The starting design is a 75-residue minibinder of three helices, set against a MerR family transcriptional regulator. Helix 1 supplies most of the interface, lying along a largely helical surface of the target, while helices 2 and 3 add contacts at the edges. All structures and binding outcomes here are computed predictions, with no measured affinities behind them.

Target sequence: MRIGELAQASAVSRDTLRFYEQRGLIAAQRSANGYRDYPPEMVQLVLYIKTAQRLGFTLGEIGDSVAALWNAPDPDNAVAQLLRDKLQLIETRMRELDALRQELQLRLGQACPLNP

Starting binder: SLEERRRQALLQFKYIAFFAYLVISMMKKDDEHAEAAIGNARKAISKLAPGARRFRSRELSELIRRYEEFRRARQ

Computed backbone of the complex, before any changes:
């Protein structure tokens, strides 16, 4: 299929698909006429990328997850571990943001009496 | 229950991940990883609730059919 048909079937923009391709996450084949042609199964790969991004995975992490699954002795556990690792990262980020929030509150209490 | 919803959501994500892994294995012409992806996708499907299981089984069967055609064409 052409990129426009893939965009429609996967419910993402053409610019999103070009970005995924630039990052090496999807690939077109060359037709006999030199046009870019995407296999129908590419729809499901795009849906995977979209789902992972919705869960907070970066495109770099999504690419790394493919390599991790490729090498895992227990791929079923490897998928669960990807989610556990992401949750741990999110929890660390939440603690860091809370520390920043507390610091800003202290500085506002020290620096500006105009709006207490 | 909340625990059952969480389990079904994990199983759905596992299936989607292994479906994508099968697509990638097909692109790389790596039959060992393709067969591993199929096995793991089937394992996730077997644990899904009946409605989701039927839907995902049809979806996977179509991709397996395309994989078998694709592999045969490489002769």
């Amino acid at each position: 299929m052409r990129i426009g048909e893939l965009a429609q079937a996967s419910a993402v923009s053409r610019d999103t698909l070009r970005f995924y391709e630039q990052r090496g996450l999807i690939a077109a084949q060359r037709s006999a006429n030199g046009y870019r042609d995407y296999p129908p199964e590419m729809v499901q790969l795009v849906l995977y990328i979209k789902t992972a991004q919705r869960l907070g995975f970066t495109l770099g992490e999504i690419g790394d997850s493919v390599a991790a699954l490729w090498n895992a002795p227990d791929p079923d556990n490897a998928v669960a571990q990807l989610l556990r690792d992401k949750l741990q990262l999110i929890e660390t980020r939440m603690r860091e943001l809370d520390a920043l929030r507390q610091e800003l509150q202290l500085r506002l209490g020290q620096a500006c009496p105009l709006n207490p | 229950s909340l625990e059952e919803r969480r389990r079904q959501a994990l199983l759905q994500f596992k299936y989607i991940a292994f479906f994508a892994y099968l697509v990638i294995s097909m692109m790389k012409k790596d039959d060992e990883h393709a067969e591993a992806a199929i096995g793991n996708a089937r394992k996730a499907i077997s644990k899904l609730a009946p409605g989701a299981r039927r839907f995902r089984s049809r979806e996977l069967s179509e991709l397996i059919r395309r994989y078998e055609e694709f592999r045969r064409a490489r002769q």

Near one end of the interface, binder F13 rests against target Y48, T51, L55, V79 and L83. Farther along, binder Y21, S25, K28, D30 and H33 gather around target W70. Salt bridges join binder K14 and K43 to target D76, and binder R66 to target E41. Every change below is in the binder, and each mutant is compared with the parent sequence, meaning the best design up to that point.

Problem: What does F18→E, in helix 1, do to binding?

Solution: It is predicted to weaken binding. F18 lies against target P75, D76 and V79, whereas the mutant cannot be placed reliably on the target. Glutamate probably gives up nonpolar packing while bringing a negative charge close to target D76. F18 stays.

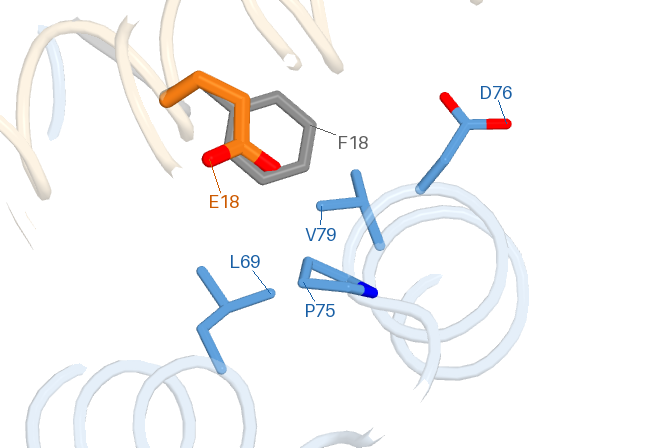
F18→E laid onto the parent's pose near target L69, P75, D76 and V79, with the old side chain gray, the new one orange and target residues blue. Dashes in these pictures mark polar contacts in a single prediction; the text goes by what most predictions agree on, which may be fewer bonds.

Problem: How does the binder fare with K28→W in helix 1 and K43→F in helix 2?

Solution: Weaker binding is predicted. In the parent sequence, K28 touches target W70 and K43 pairs with target D76. The mutant's position is uncertain, so there is no evidence that the new rings find partners. Losing the salt bridge may contribute, though neither change is tested alone. Both lysines remain.

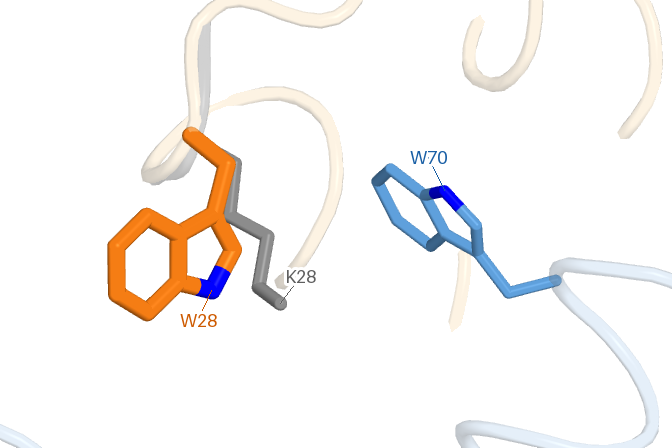
K28→W beside target W70, overlaid on the parent's pose.

Problem: What follows from combining I16→A, A17→D and Y21→F in helix 1?

Solution: The combination is predicted to weaken binding and is dropped. Binder I16 and A17 meet target Y48, A17 also meets target V79, and Y21 hydrogen-bonds to the backbone of target L69. No dependable arrangement emerges for the mutant. A charge in the nonpolar space at position 17 is a plausible cost, but so are the shorter side chain at 16 and the missing hydroxyl at 21.

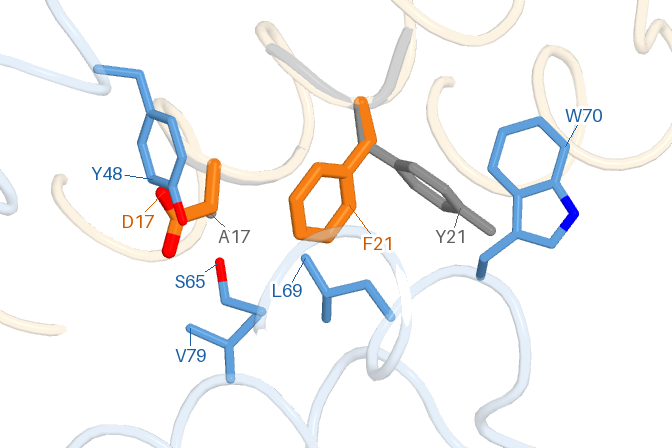
Y21→F and A17→D on the parent's pose, with target Y48, L69, W70 and V79.

Problem: Does N40→Q, in helix 2, make a difference?

Solution: Yes, it is predicted to weaken binding, so N40 stays. The asparagine only grazes target P75 and D76, and glutamine carries the same amide on a longer stem. With no trustworthy placement of the mutant, the contacts do not explain the loss.

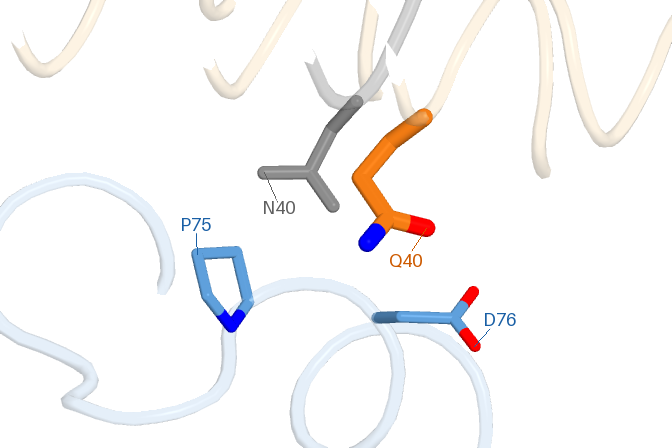
N40→Q next to target P75 and D76.

Problem: What about N40→M at the same site?

Solution: Methionine is also predicted to weaken binding and is set aside. How this mutant sits is again unclear. Since a polar and a nonpolar replacement both fare worse, the compact size of asparagine may suit the space near target P75 and D76.

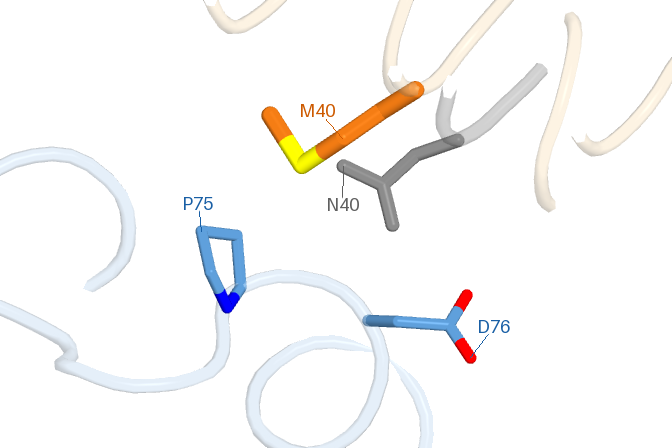
N40→M next to target P75 and D76.

Problem: What happens with I24→F and K28→W in helix 1, plus D30→M in the following loop?

Solution: Predicted binding weakens, and the parent sequence stands. Binder I24 sits against target L45 and V66, while K28 and D30 flank target W70. The larger side chains might crowd this patch, but the modelled complex is too uncertain to show it.

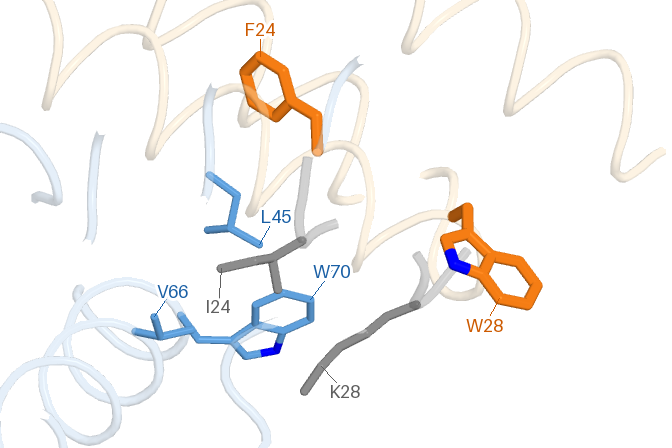
I24→F and K28→W overlaid on the parent's pose, with target L45, V66 and W70.

Problem: How do F13→H and V23→H, both in helix 1, affect the design?

Solution: Together they are predicted to weaken binding, and neither is kept. F13 occupies the mostly nonpolar patch around target L55 and L83, and V23 touches target E41 and L45. The more polar histidine may suit one or both sites poorly, although the mutant gives no reliable structure to check.

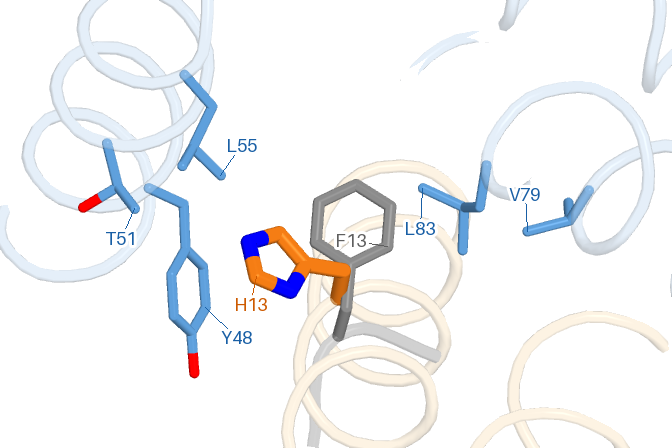
F13→H among target Y48, T51, L55, V79 and L83.

Problem: What is the effect of K14→I in helix 1?

Solution: The change is predicted to weaken binding. K14 lies along target V79 and forms a salt bridge with target D76. The mutant's contacts are unresolved, but isoleucine cannot supply that charge pairing, which is a likely reason for the loss. K14 is retained.

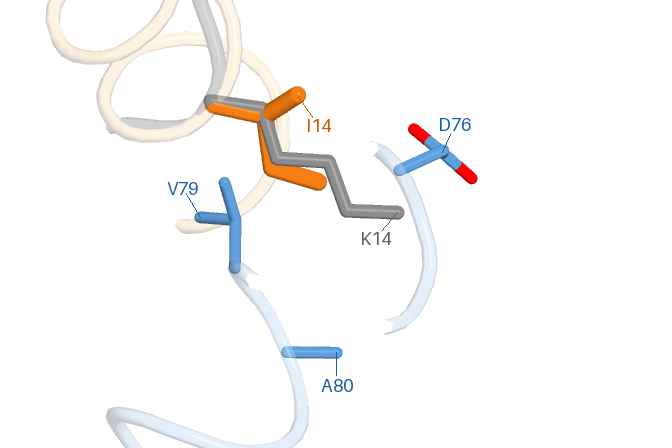
K14→I laid onto the parent's pose near target D76, V79 and A80.

Problem: What is the effect of I16→Q, also in helix 1?

Solution: It is predicted to strengthen binding greatly, and this mutant becomes the parent sequence. I16 rests on target Y48, whereas Q16 only brushes target Y48 and T51. An amide may be more comfortable beside these hydroxyl-bearing residues, but such light contact does not account for the size of the gain.

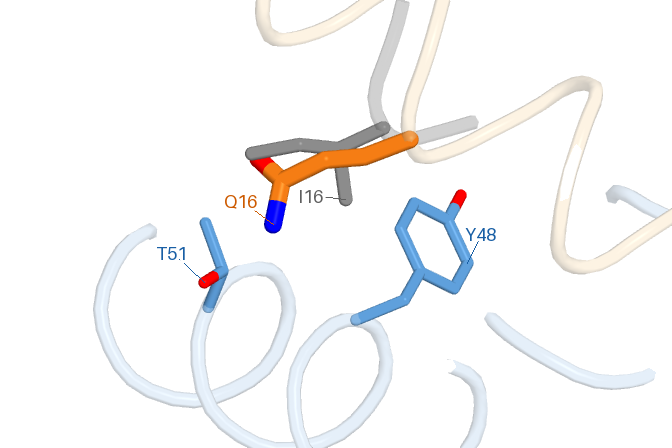
I16→Q beside target Y48 and T51.

Problem: With Q16 in place, what comes of I24→N in helix 1 and E59→T in helix 3?

Solution: The pair is predicted to strengthen binding, and both changes carry forward. N24 keeps contact with target V66 but loses target L45, and T59 gives up the hydrogen bond that E59 makes to target Q44. Elsewhere, binder Q16 gains a hydrogen bond to target T51 and binder A20 reaches target L45, while binder M27 leaves target I26. A resettling of helix 1 may outweigh the local losses, though neither change can be credited separately.

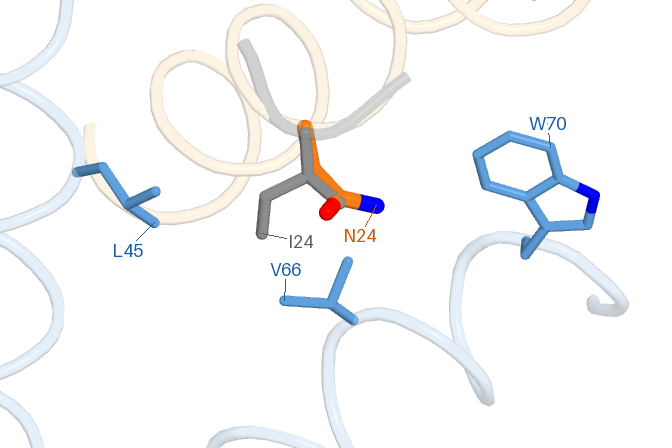
I24→N near target L45, V66 and W70.

Problem: How does this parent sequence respond to Y21→L in helix 1?

Solution: Binding is predicted to weaken sharply, so the mutant is discarded. Leucine still touches target L69 and W70, as the tyrosine does. However, binder Q16 loses its hydrogen bond to target T51 and leans on target Y48, binder A20 parts from target L45, and binder F19 picks up target E41. In this setting, the smaller side chain seems to alter the seating of the whole helix.

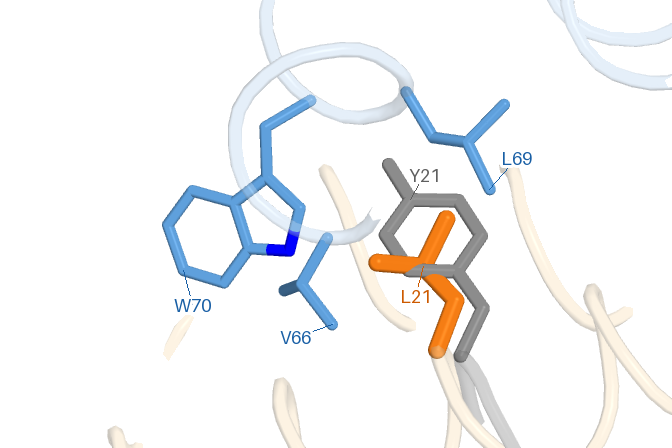
Y21→L with target V66, L69 and W70.

Problem: What results from Y21→V and S25→Y in helix 1, together with N40→Y in helix 2?

Solution: This mutant is predicted to weaken binding greatly and is not kept. V21 touches target V66 and L69 but no longer W70, while Y25 and Y40 make fuller contact with target W70 and P75, respectively. Meanwhile, binder K28 comes away from target W70, and binder H33 loses its hydrogen bond to that residue's backbone. The bulky Y25 may displace its neighbors, but any of the changes could contribute.

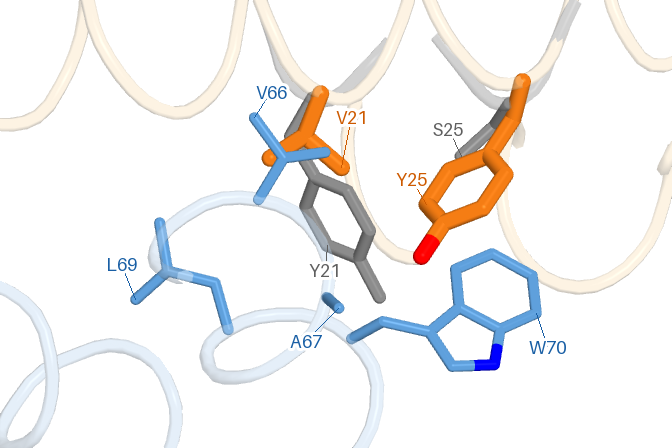
Y21→V and S25→Y near target V66, A67, L69 and W70.

Problem: What results from Y21→L, N24→I and S25→A, all in helix 1?

Solution: These changes are predicted to strengthen binding, and all enter the parent sequence. L21 keeps target L69 but gives up target W70. The restored I24 spans target L45, V66 and W70, where asparagine meets only V66, and A25 settles against target W70, which serine merely skims. Because Y21→L alone does so poorly, its effect evidently depends on its neighbors. Nonpolar side chains at 24 and 25 may together replace the packing of the lost ring.

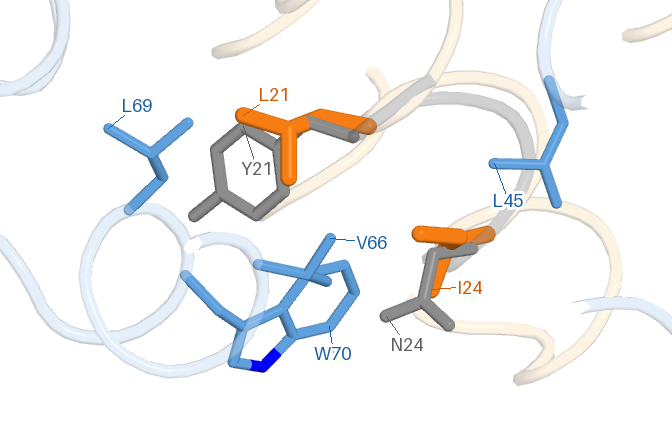
Y21→L and N24→I with target L45, V66, L69 and W70.

Problem: Do F13→Q and F19→D, in helix 1, alter binding?

Solution: Predicted binding is about the same, and the parent sequence stays. Of the broad patch that F13 covers, Q13 retains only target L83, while D19 touches target Q44 as F19 does. Binder L21 gains target W70, and binder I24 loses target V66. The contacts do not explain why shedding so much packing costs so little.

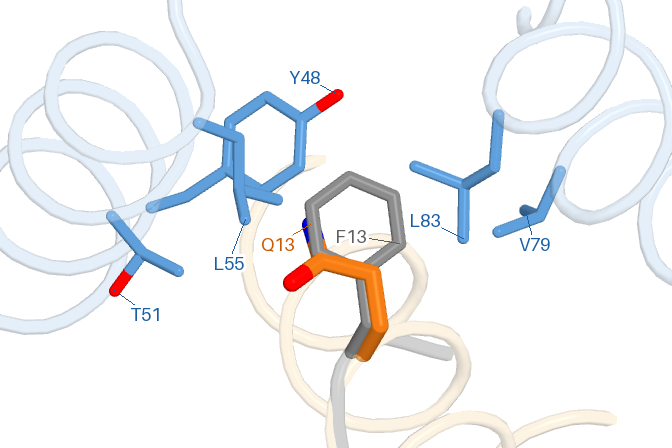
F13→Q among target Y48, T51, L55, V79 and L83.

Problem: How does K14→Y, in helix 1, compare with the parent sequence?

Solution: Tyrosine is predicted to weaken binding, so K14 remains. Y14 still lies against target D76 and V79, but a hydrogen bond to the D76 backbone replaces the salt bridge. Although binder K43 now pairs with target D76, binder L10 loses target A80 and binder A17 loses target V79. Taken with K14→I, this suggests that a flexible, positively charged side chain suits the site.

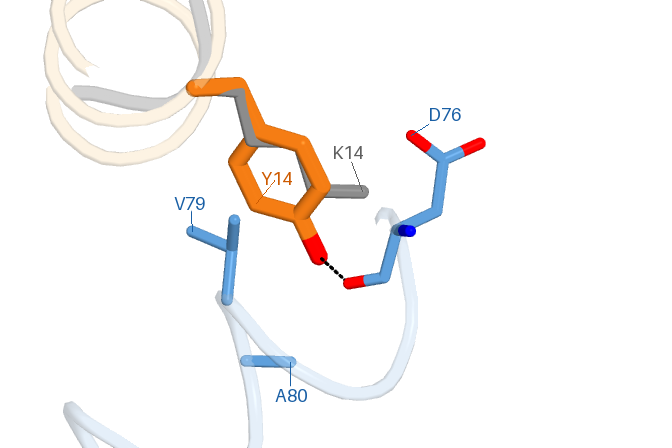
K14→Y near target D76, V79 and A80.

Problem: What does H33→V, in helix 2, do?

Solution: It leaves predicted binding essentially unchanged and is not adopted. H33 hydrogen-bonds to both the backbone and the side chain of target W70, whereas valine offers only packing. Binder L21 also comes into contact with target W70, so nonpolar contact may offset the lost bonds.

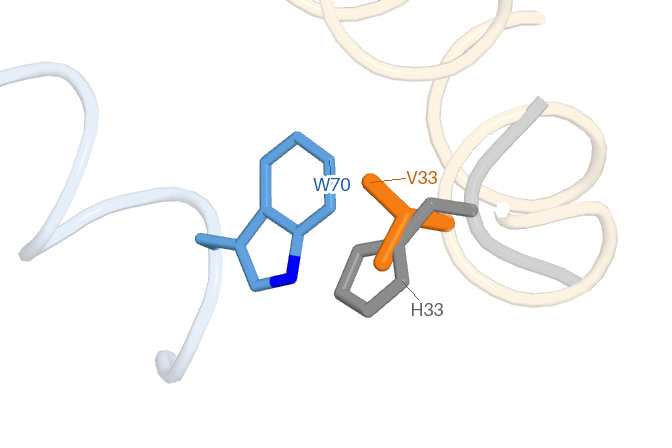
H33→V beside target W70.

The best design overall carries I16→Q, Y21→L, S25→A and E59→T, with position 24 back at isoleucine. It is predicted to bind far more strongly than the start, and its interface is modelled with confidence.

Final binder: SLEERRRQALLQFKYQAFFALLVIAMMKKDDEHAEAAIGNARKAISKLAPGARRFRSRTLSELIRRYEEFRRARQ

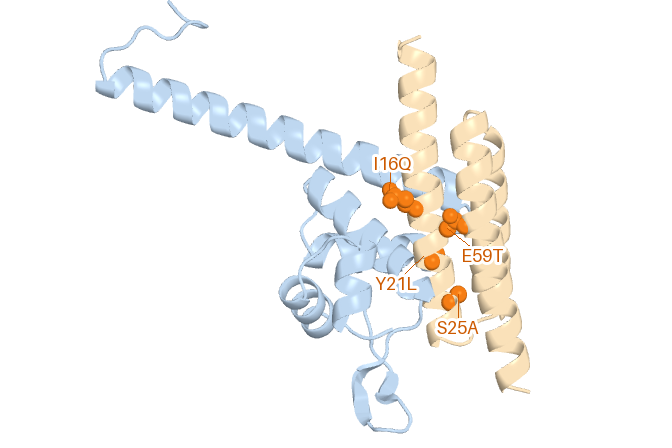
The final complex, with the target pale blue, the binder pale orange and the side chains that differ from the start as orange spheres.

Against this target, the predictions favor a mostly nonpolar face on binder helix 1. It sets small A17 and A20 against target Y48, F18 against target P75 and V79, and the group of L21, I24 and A25 across target L45, V66, L69 and W70. They also favor particular polar partners: lysine at binder position 14 for target D76, and glutamine at 16, the clearest single gain, for target T51. Binder F13 and H33 make extensive contacts, yet each can be replaced with little predicted effect in at least one setting.

The predictions argue against an acid at binder position 18, the longer side chains tried at 40, and combinations that add bulk around target W70. They also disfavor shrinking binder position 21 unless nearby nonpolar residues can take over its packing.